# Nanobody design against the flagellar protein FliT

The target is the flagellar protein FliT from Piscirickettsiaceae.

Target sequence: MSNKAVKTYMSSIAKDQLILLSHSKNMLLLAQQHKFAELEVLQKQWQPLLEKMLNRYGEQLNIVRAVLLEDAQQMERVLLASQAELGQHFLQSVKANKSVRKYVEP

Starting nanobody, numbered sequentially along the chain: QVQLVESGGGLVQAGDSLRLSCAASGRTFDNFLTGWFRQALGKEREFVAVIYLYIPLSYYTDSVKGRFTISRDNAKNTVYLQMNSLKPEDTAVYYCARLKNYFNSEEFTASNFDYWGQGTQVTVSS

Structure prediction before any mutation:
Amino acid sequence: MSNKAVKTYMSSIAKDQLILLSHSKNMLLLAQQHKFAELEVLQKQWQPLLEKMLNRYGEQLNIVRAVLLEDAQQMERVLLASQAELGQHFLQSVKANKSVRKYVEP
Amino acid sequence: QVQLVESGGGLVQAGDSLRLSCAASGRTFDNFLTGWFRQALGKEREFVAVIYLYIPLSYYTDSVKGRFTISRDNAKNTVYLQMNSLKPEDTAVYYCARLKNYFNSEEFTASNFDYWGQGTQVTVSS
């Protein structure tokens, strides 16, 4: 009769699926908010969590797979857009520096 | 902004059924979980049920499993809680809530939810 507490604390598949979905969505939201330090923390937790759940449930996770993939694809798009914005600011800074060096050096 | 309006509460007898509705107005694609919480007199709000808005995935507290069913109608932007086999201990103010831009833990507690309705009273007499 002592194993009831262990069974009670083991998550149901539905709860574990919601944990995966919430973690995925939180990472996407942090990326959209440009909170990259916090995103890095969640990203480090993500792969072990996902591997654990895949080992535990296998194909039973297929119902959430498409949603997790869509979140990852959208996060990638957001991160690439952030890199392009930084690249544009760097290019403008380089152009300004070239103009200054032209007047100062030659 | 999201506004949530609960309806469908009332006074019923033990064994009766009741269906609560949570209508949302205003939309953000950031909202992905809608849940029901309840608060009995003199107690903290406790989790009842939650549903994911994009696929049919739901989770219930143990005391309501098999008696309560959470469902959604995305065309109406409405979530329902069908409560069957009601007991006096189900007496509470029932709140619906939606998660926005929030870190989620492994537990569904009131602190994880950002938007709340005004609540609807459910009273179950013996």
């Amino acid at each position: 009769m002592s194993n009831k507490a262990v069974k009670t604390y083991m998550s149901s598949i539905a709860k574990d699926q919601l944990i995966l979905l919430s973690h995925s969505k939180n990472m996407l939201l942090l990326a959209q908010q440009h909170k990259f330090a916090e995103l890095e923390v969640l990203q480090k937790q993500w792969q072990p969590l996902l591997e654990k759940m895949l080992n535990r449930y296998g194909e039973q996770l297929n119902i959430v797979r498409a949603v997790l993939l869509e979140d990852a694809q959208q996060m990638e798009r957001v991160l690439l857009a952030s890199q392009a914005e930084l690249g544009q600011h760097f290019l403008q800074s380089v152009k300004a520096n070239k103009s200054v060096r032209k007047y100062v050096e030659p | 902004q999201v506004q949530l309006v609960e309806s469908g509460g009332g006074l019923v007898q033990a064994g009766d059924s009741l269906r609560l509705s949570c209508a949302a107005s205003g939309r953000t694609f950031d909202n992905f979980l809608t849940g029901w919480f309840r608060q009995a007199l003199g107690k903290e709000r406790e989790f009842v049920a939650v549903i994911y808005l994009y696929i049919p995935l739901s989770y219930y507290t143990d005391s309501v499993k098999g008696r309560f069913t959470i469902s959604r109608d995305n065309a109406k932007n409405t979530v329902y809680l069908q409560m069957n086999s009601l007991k006096p201990e189900d007496t509470a103010v029932y709140y619906c809530a939606r998660l926005k831009n929030y870190f989620n833990s492994e537990e569904f507690t009131a602190s994880n939810f950002d938007y709340w309705g005004q609540g609807t009273q459910v009273t179950v007499s013996s």

All structures here are models, and every gain, loss or tie in binding is computed rather than measured.

## Candidate 1

What happens when the starting nanobody receives F32Y in CDR1, Y59F in CDR2 and Y102H in CDR3?

Predicted binding is greatly reduced, and the starting design remains the baseline. Originally, F32 and Y59 rest against target K25 and K15, respectively, while Y102 makes a backbone hydrogen bond with target N26. The candidate has no reliable modelled pose, so the loss cannot be traced to any one mutation.

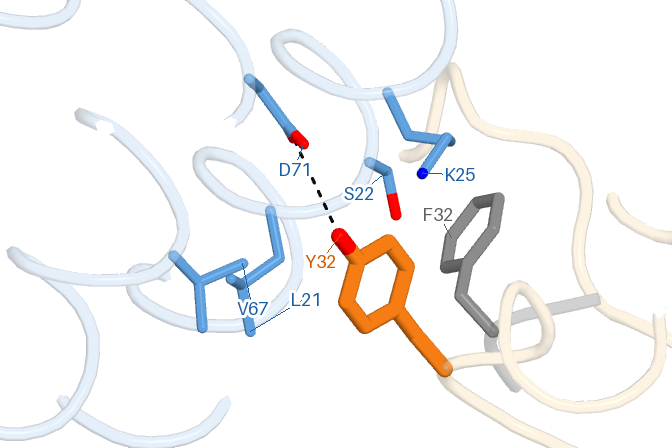
F32Y near target L21, S22, K25, V67 and D71, with the old side chain gray, the new one orange and target residues blue. Throughout, dashed lines are the polar contacts of just the one model drawn; the discussion ignores those that don't recur across predictions.

## Candidate 2

How does the baseline respond to I55L and L57I in CDR2, together with N104I in CDR3?

Predicted binding is improved, and this becomes the baseline. L55 keeps the contacts with target I63 and V64 and adds V67, while the neighbouring binder P56 gains target I63. I57 meets target A14, Q17 and L18, as leucine did. Neither residue at 104 makes a lasting contact. A closer fit to this largely hydrophobic helical surface may explain the gain, though no mutation is isolated.

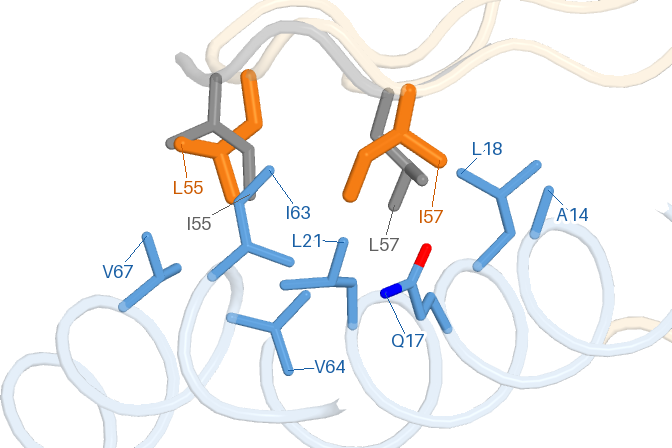
L57I and I55L beside target A14, Q17, L18, L21, I63, V64 and V67.

## Candidate 3

What follows from I57V in CDR2 with F103K and E106D in CDR3?

The combination reduces predicted binding and is dropped. V57 still reaches target A14, Q17 and L18, and D106 preserves the backbone hydrogen bond with target K15. K103 loses the faint contact that phenylalanine had with target N26. Elsewhere, binder Y52 trades target L18 for V67, while binder L55 and Y102 gain target L21 and S22, respectively. These mixed changes do not clearly explain the decline.

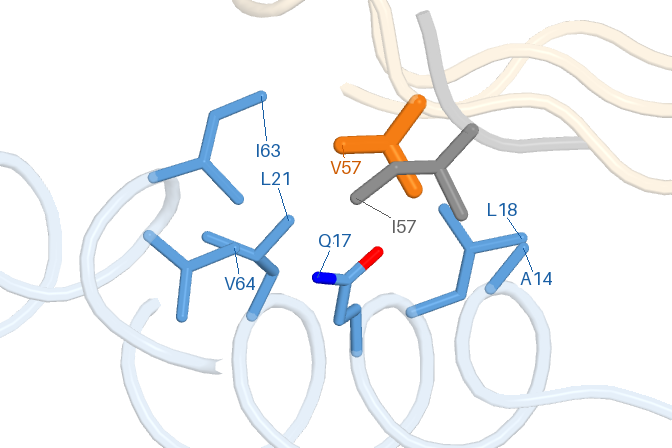
I57V among target A14, Q17, L18, L21, I63 and V64.

## Candidate 4

What if I57V comes instead with S58E in CDR2 and F103I in CDR3?

Again predicted binding is reduced, so the baseline stands. V57 holds target A14 and L18 but loses Q17, although binder L55 gains target L21. Binder positions 58 and 103 only graze target A14 and N26, before and after. Valine, a carbon shorter than isoleucine, may fill the site less well, but both candidates containing it carry other mutations.

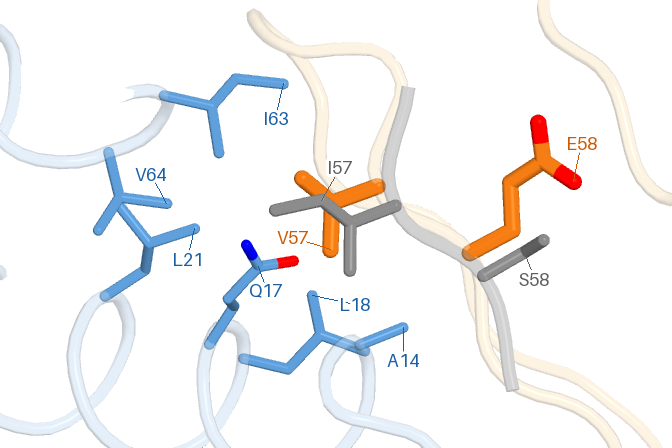
I57V and S58E near target A14, Q17, L18, L21, I63 and V64.

## Candidate 5

What is the effect of Y52R in CDR2 plus S105T in CDR3?

Predicted binding is essentially unchanged, and neither mutation is kept. R52 lies against target L18 and L21 just as tyrosine did, plausibly using the hydrocarbon stretch of its long side chain. T105, like serine, only brushes target I19. Binder P56 loses target I63 at no evident net cost.

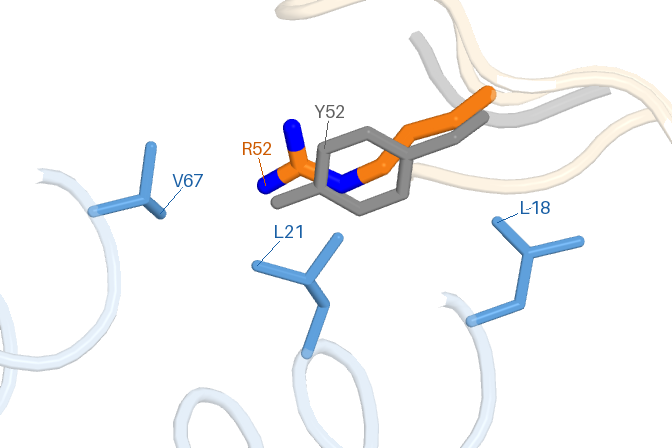
Y52R beside target L18, L21 and V67.

## Candidate 6

How does the single CDR2 mutation I57P fare?

It sharply reduces predicted binding and is discarded. I57 sits against target A14, Q17 and L18, whereas the proline variant cannot be placed with confidence. Proline has less reach, lacks a backbone NH and restricts the chain. Directly after binder P56, it may distort the loop.

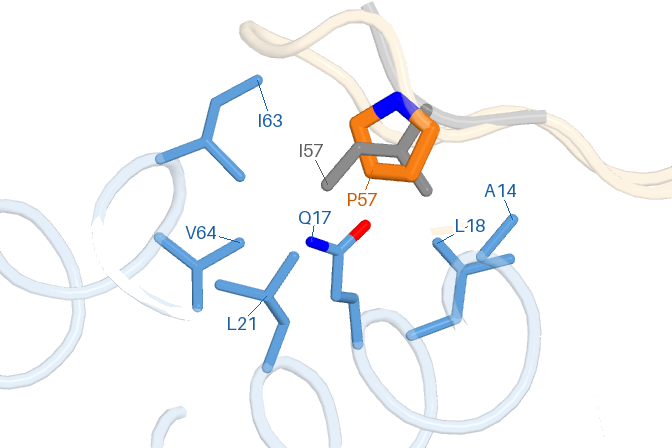
I57P with target A14, Q17, L18, L21, I63 and V64.

## Candidate 7

What does F32Y in CDR1 do on its own?

Predicted binding stays about the same, so the baseline keeps F32. Both rings lie against target S22 and K25, and tyrosine adds hydrogen bonds to target N26 and to S22, including its backbone. Binder L55 and I104 also gain target L21 and H23, respectively. The new hydrogen bonds may merely repay the cost of taking polar groups away from water. This result also suggests that F32Y alone does not account for candidate 1.

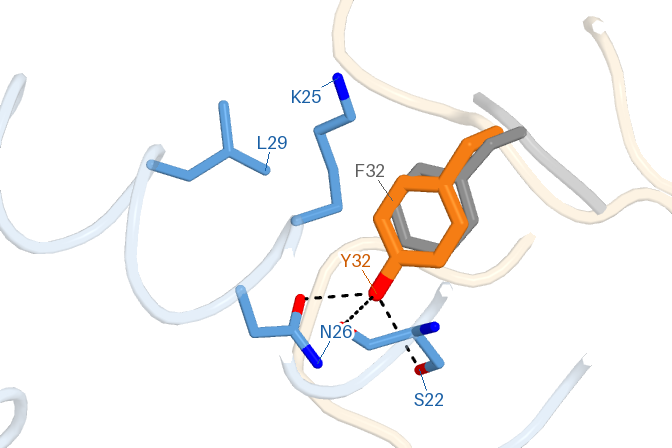
F32Y next to target S22, K25, N26 and L29.

## Candidate 8

What comes of L33F in CDR1?

Predicted binding is greatly improved, making this the new baseline. Leucine reaches only target L18, but phenylalanine spans L18, L21 and S22. Binder Y52 moves from target L18 to K25, while binder I57 and I104 gain target I63 and H23, respectively. The gain belongs to this one mutation, probably because the broad nonpolar ring covers helix surface that leucine leaves open.

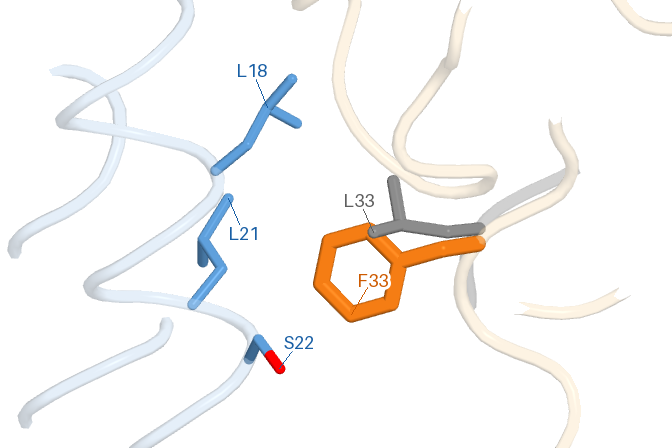
L33F against target L18, L21 and S22.

## Candidate 9

What results from pairing F32W in CDR1 with L55F in CDR2?

The pair greatly reduces predicted binding and is not retained. W32 touches target K25 and L29, as F32 does in this baseline. F55, however, exchanges target V64 and V67 for I63, which binder P56 and I57 both lose. The rigid ring may be too bulky here and displace its neighbours, though tryptophan could also contribute.

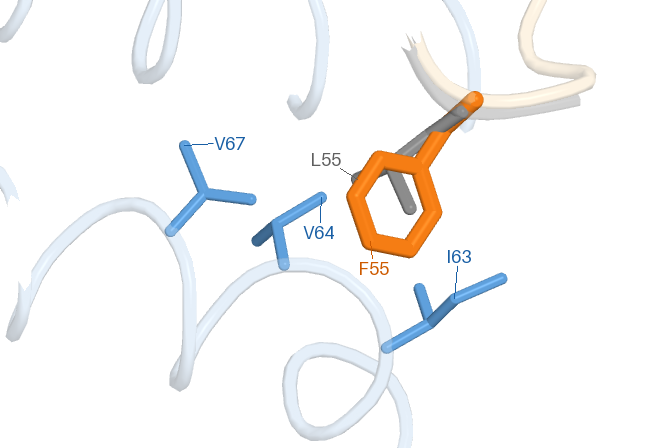
L55F near target I63, V64 and V67.

## Candidate 10

How do F33T in CDR1 and F108Y in CDR3 affect the design?

Predicted binding is strongly reduced, leaving the baseline in place. F33 covers target L18, L21 and S22, and F108 leans on target K15 and L18. No dependable pose emerges after the mutations. Threonine is too small to replace a ring, and both mutations bring a hydroxyl near the hydrophobic target L18, so either could be responsible.

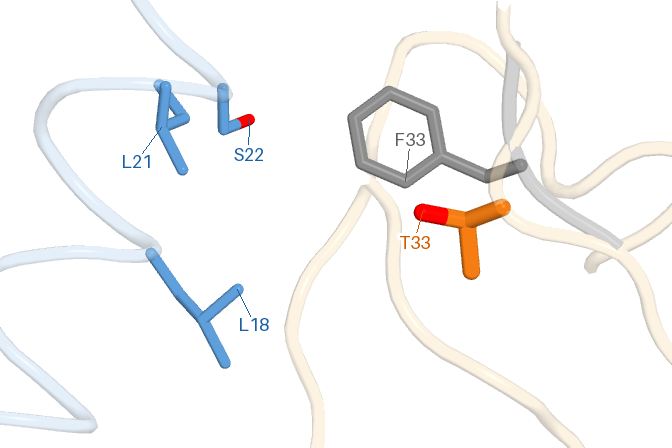
F33T alongside target L18, L21 and S22.

## Candidate 11

What about F32D and F33Q in CDR1, combined with Y52T in CDR2?

A large reduction in predicted binding follows, and the mutations are dropped. D32 loses target K25 and L29, and Q33 retains only target L18. Where Y52 rested on target L21 and K25, threonine just skims L18 and L21. The pose shifts, with binder L55 gaining target L21 and binder I104 losing target H23. Replacing these rings with smaller polar groups probably removes much of the buried nonpolar surface.

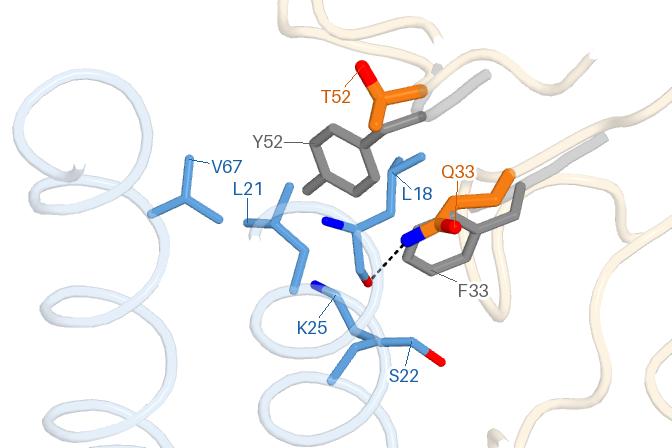
F33Q and Y52T near target L18, L21, S22, K25 and V67.

## Candidate 12

What happens with F33Y in CDR1 and P56I and I57T in CDR2?

Predicted binding is heavily reduced, so the baseline holds. Its F33 meets target L18, L21 and S22, its P56 meets I63, and its I57 meets A14, Q17, L18 and I63. The candidate's pose is too uncertain to show what replaces these contacts. Added hydroxyls may suit the nonpolar surface poorly, and losing proline may loosen the loop, but the effects cannot be separated.

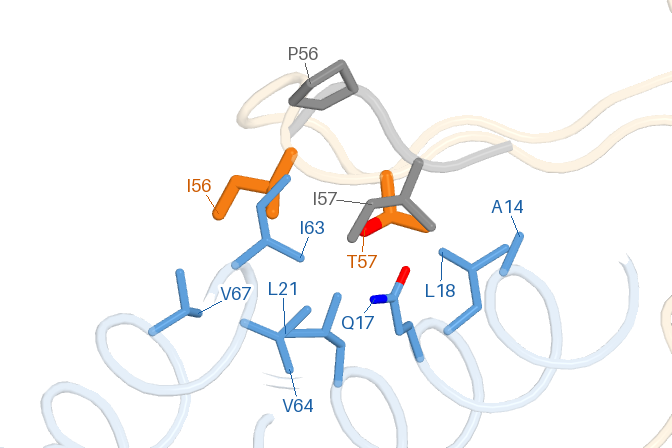
I57T and P56I near target A14, Q17, L18, L21, I63, V64 and V67.

## Candidate 13

What if F33L in CDR1 and I104N in CDR3 restore the starting residues there?

Predicted binding is greatly reduced, and both reversions are discarded. L33 keeps target L18 but loses L21 and S22, and binder Y52 returns from target K25 to L18. N104 gives up the contacts that isoleucine now makes with target H23 and L42. This mirrors candidate 8, suggesting that the lost ring explains much of the drop, with an unknown share from position 104.

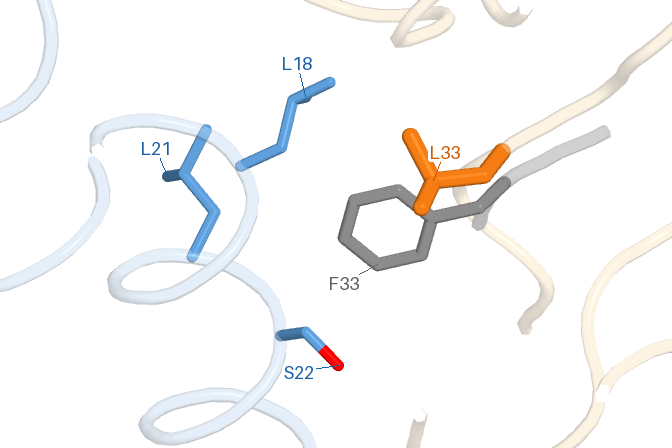
F33L beside target L18, L21 and S22.

## Candidate 14

How does I57L in CDR2 perform alone?

This mutation reduces predicted binding, so I57 stays. Leucine keeps target Q17 and I63 but loses A14 and L18. Binder L55, I104 and F108 also lose target V67, H23 and L18, respectively. Since the two side chains are isomers, shape is the likely cause: isoleucine branches nearer the backbone and seems to seat the loop better.

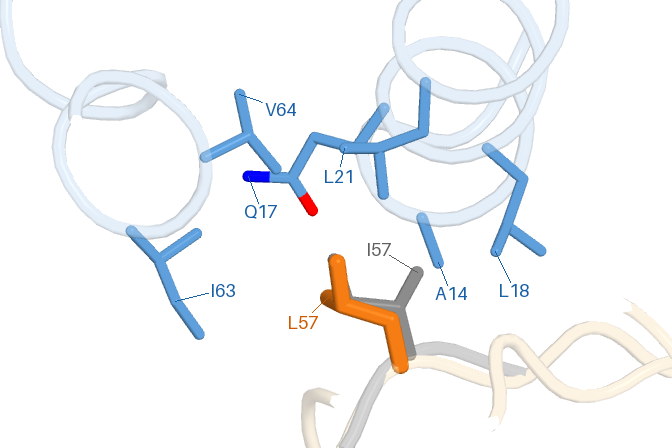
I57L amid target A14, Q17, L18, L21, I63 and V64.

## Candidate 15

What do the CDR3 mutations Y102Q and E106G bring?

They improve predicted binding and enter the baseline. Y102 had a backbone hydrogen bond with target N26 and contact with target L30, whereas Q102 only grazes target S22 and N26. G106 keeps the backbone hydrogen bond with target K15 but loses glutamate's contact with target I19 and its salt bridge with target K52. These losses do not explain the gain. Glycine might let the loop relax, but neither mutation is tested alone.

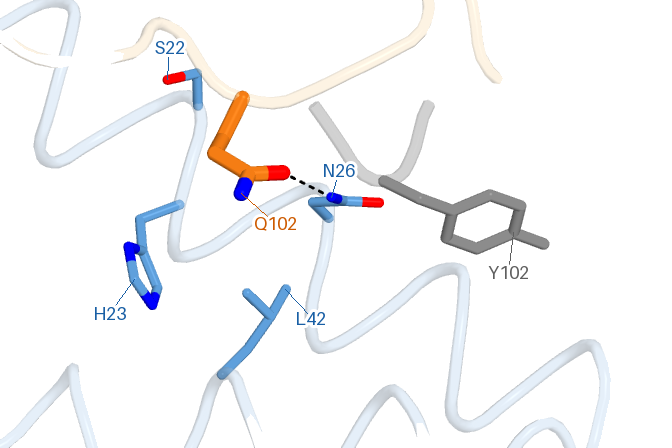
Y102Q near target S22, H23, N26 and L42, with the old binder laid onto the new pose.

## Candidate 16

What is the result of I57T in CDR2 with N101K in CDR3?

Predicted binding is reduced, and the baseline is retained. T57 keeps target L18 but loses A14, Q17 and I63. K101, like asparagine, makes only glancing contact with target N26. Position 57 is the likelier cause: threonine branches as isoleucine does, but is shorter and more polar.

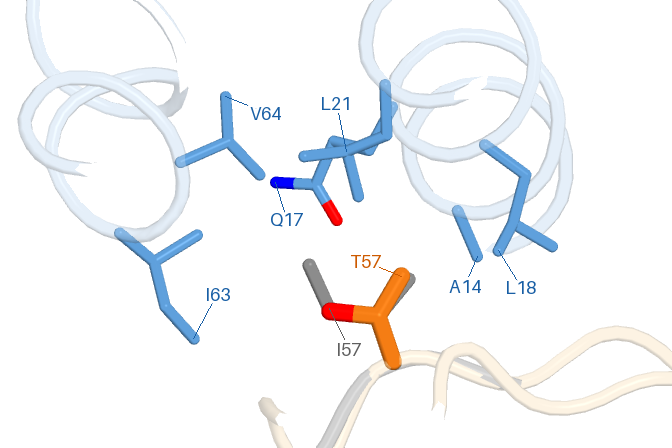
I57T close to target A14, Q17, L18, L21, I63 and V64.

## Candidate 17

How do Y52L, S58A and Y59N, all in CDR2, change the picture?

Together they sharply reduce predicted binding and are not carried forward. In the baseline, Y52 rests on target L21 and K25, S58 brushes target A14 and L18, and Y59 lies against target K15. The candidate yields no trustworthy pose. Removing both tyrosines may strip away too much contact surface, although individual effects are unresolved.

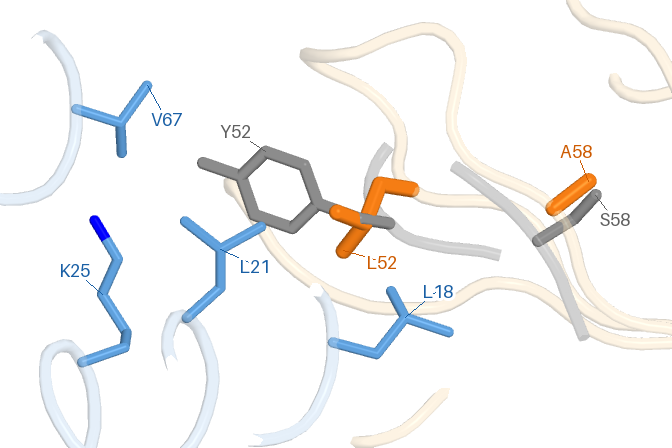
Y52L and S58A near target L18, L21, K25 and V67.

## The resulting nanobody

Candidate 15 is the best overall, carrying L33F, I55L, L57I, Y102Q, N104I and E106G. Its predicted binding is greatly improved over the start, and its interface is modelled with confidence.

Final sequence: QVQLVESGGGLVQAGDSLRLSCAASGRTFDNFFTGWFRQALGKEREFVAVIYLYLPISYYTDSVKGRFTISRDNAKNTVYLQMNSLKPEDTAVYYCARLKNQFISGEFTASNFDYWGQGTQVTVSS

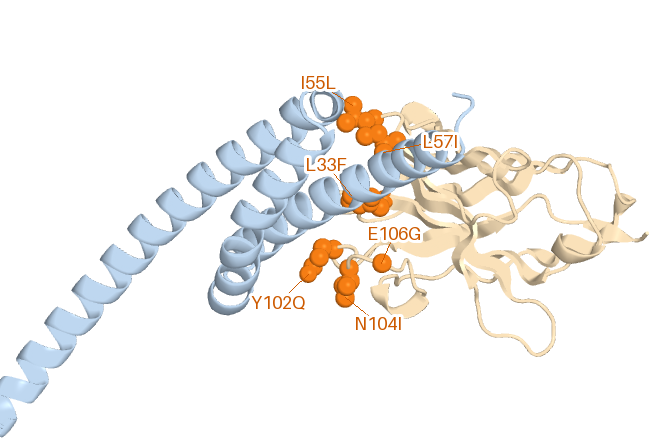
The whole final complex, with the target pale blue, the binder pale orange and side chains that differ from the start as orange spheres.

## What FliT wants from a binder

The predictions favor well-fitted nonpolar side chains against the target's helices. The clearest preferences are phenylalanine at binder position 33, covering target L18, L21 and S22, and isoleucine at 57, meeting target A14, Q17, L18 and I63. Beside them, binder L55 fits target I63, V64 and V67, with binder P56 also touching I63.

Around this core, the models accept phenylalanine or tyrosine at binder position 32, against target K25. Position 52 appears to need a large side chain over target L21, with tyrosine retained and arginine tolerated in an earlier baseline. Binder Y59 and F108 flank target K15, and every candidate altering either fares much worse, though always with other mutations. In CDR3, binder F103 and G106 make backbone hydrogen bonds with target S22 and K15, and a salt bridge from 106 appears dispensable.

The predictions argue against leucine at 33 and against proline or leucine at 57. Less certainly, because the evidence comes from combined mutations, they disfavor polar residues at 33, valine or threonine at 57, a bulky ring at 55, and smaller replacements for the rings at 32 and 52.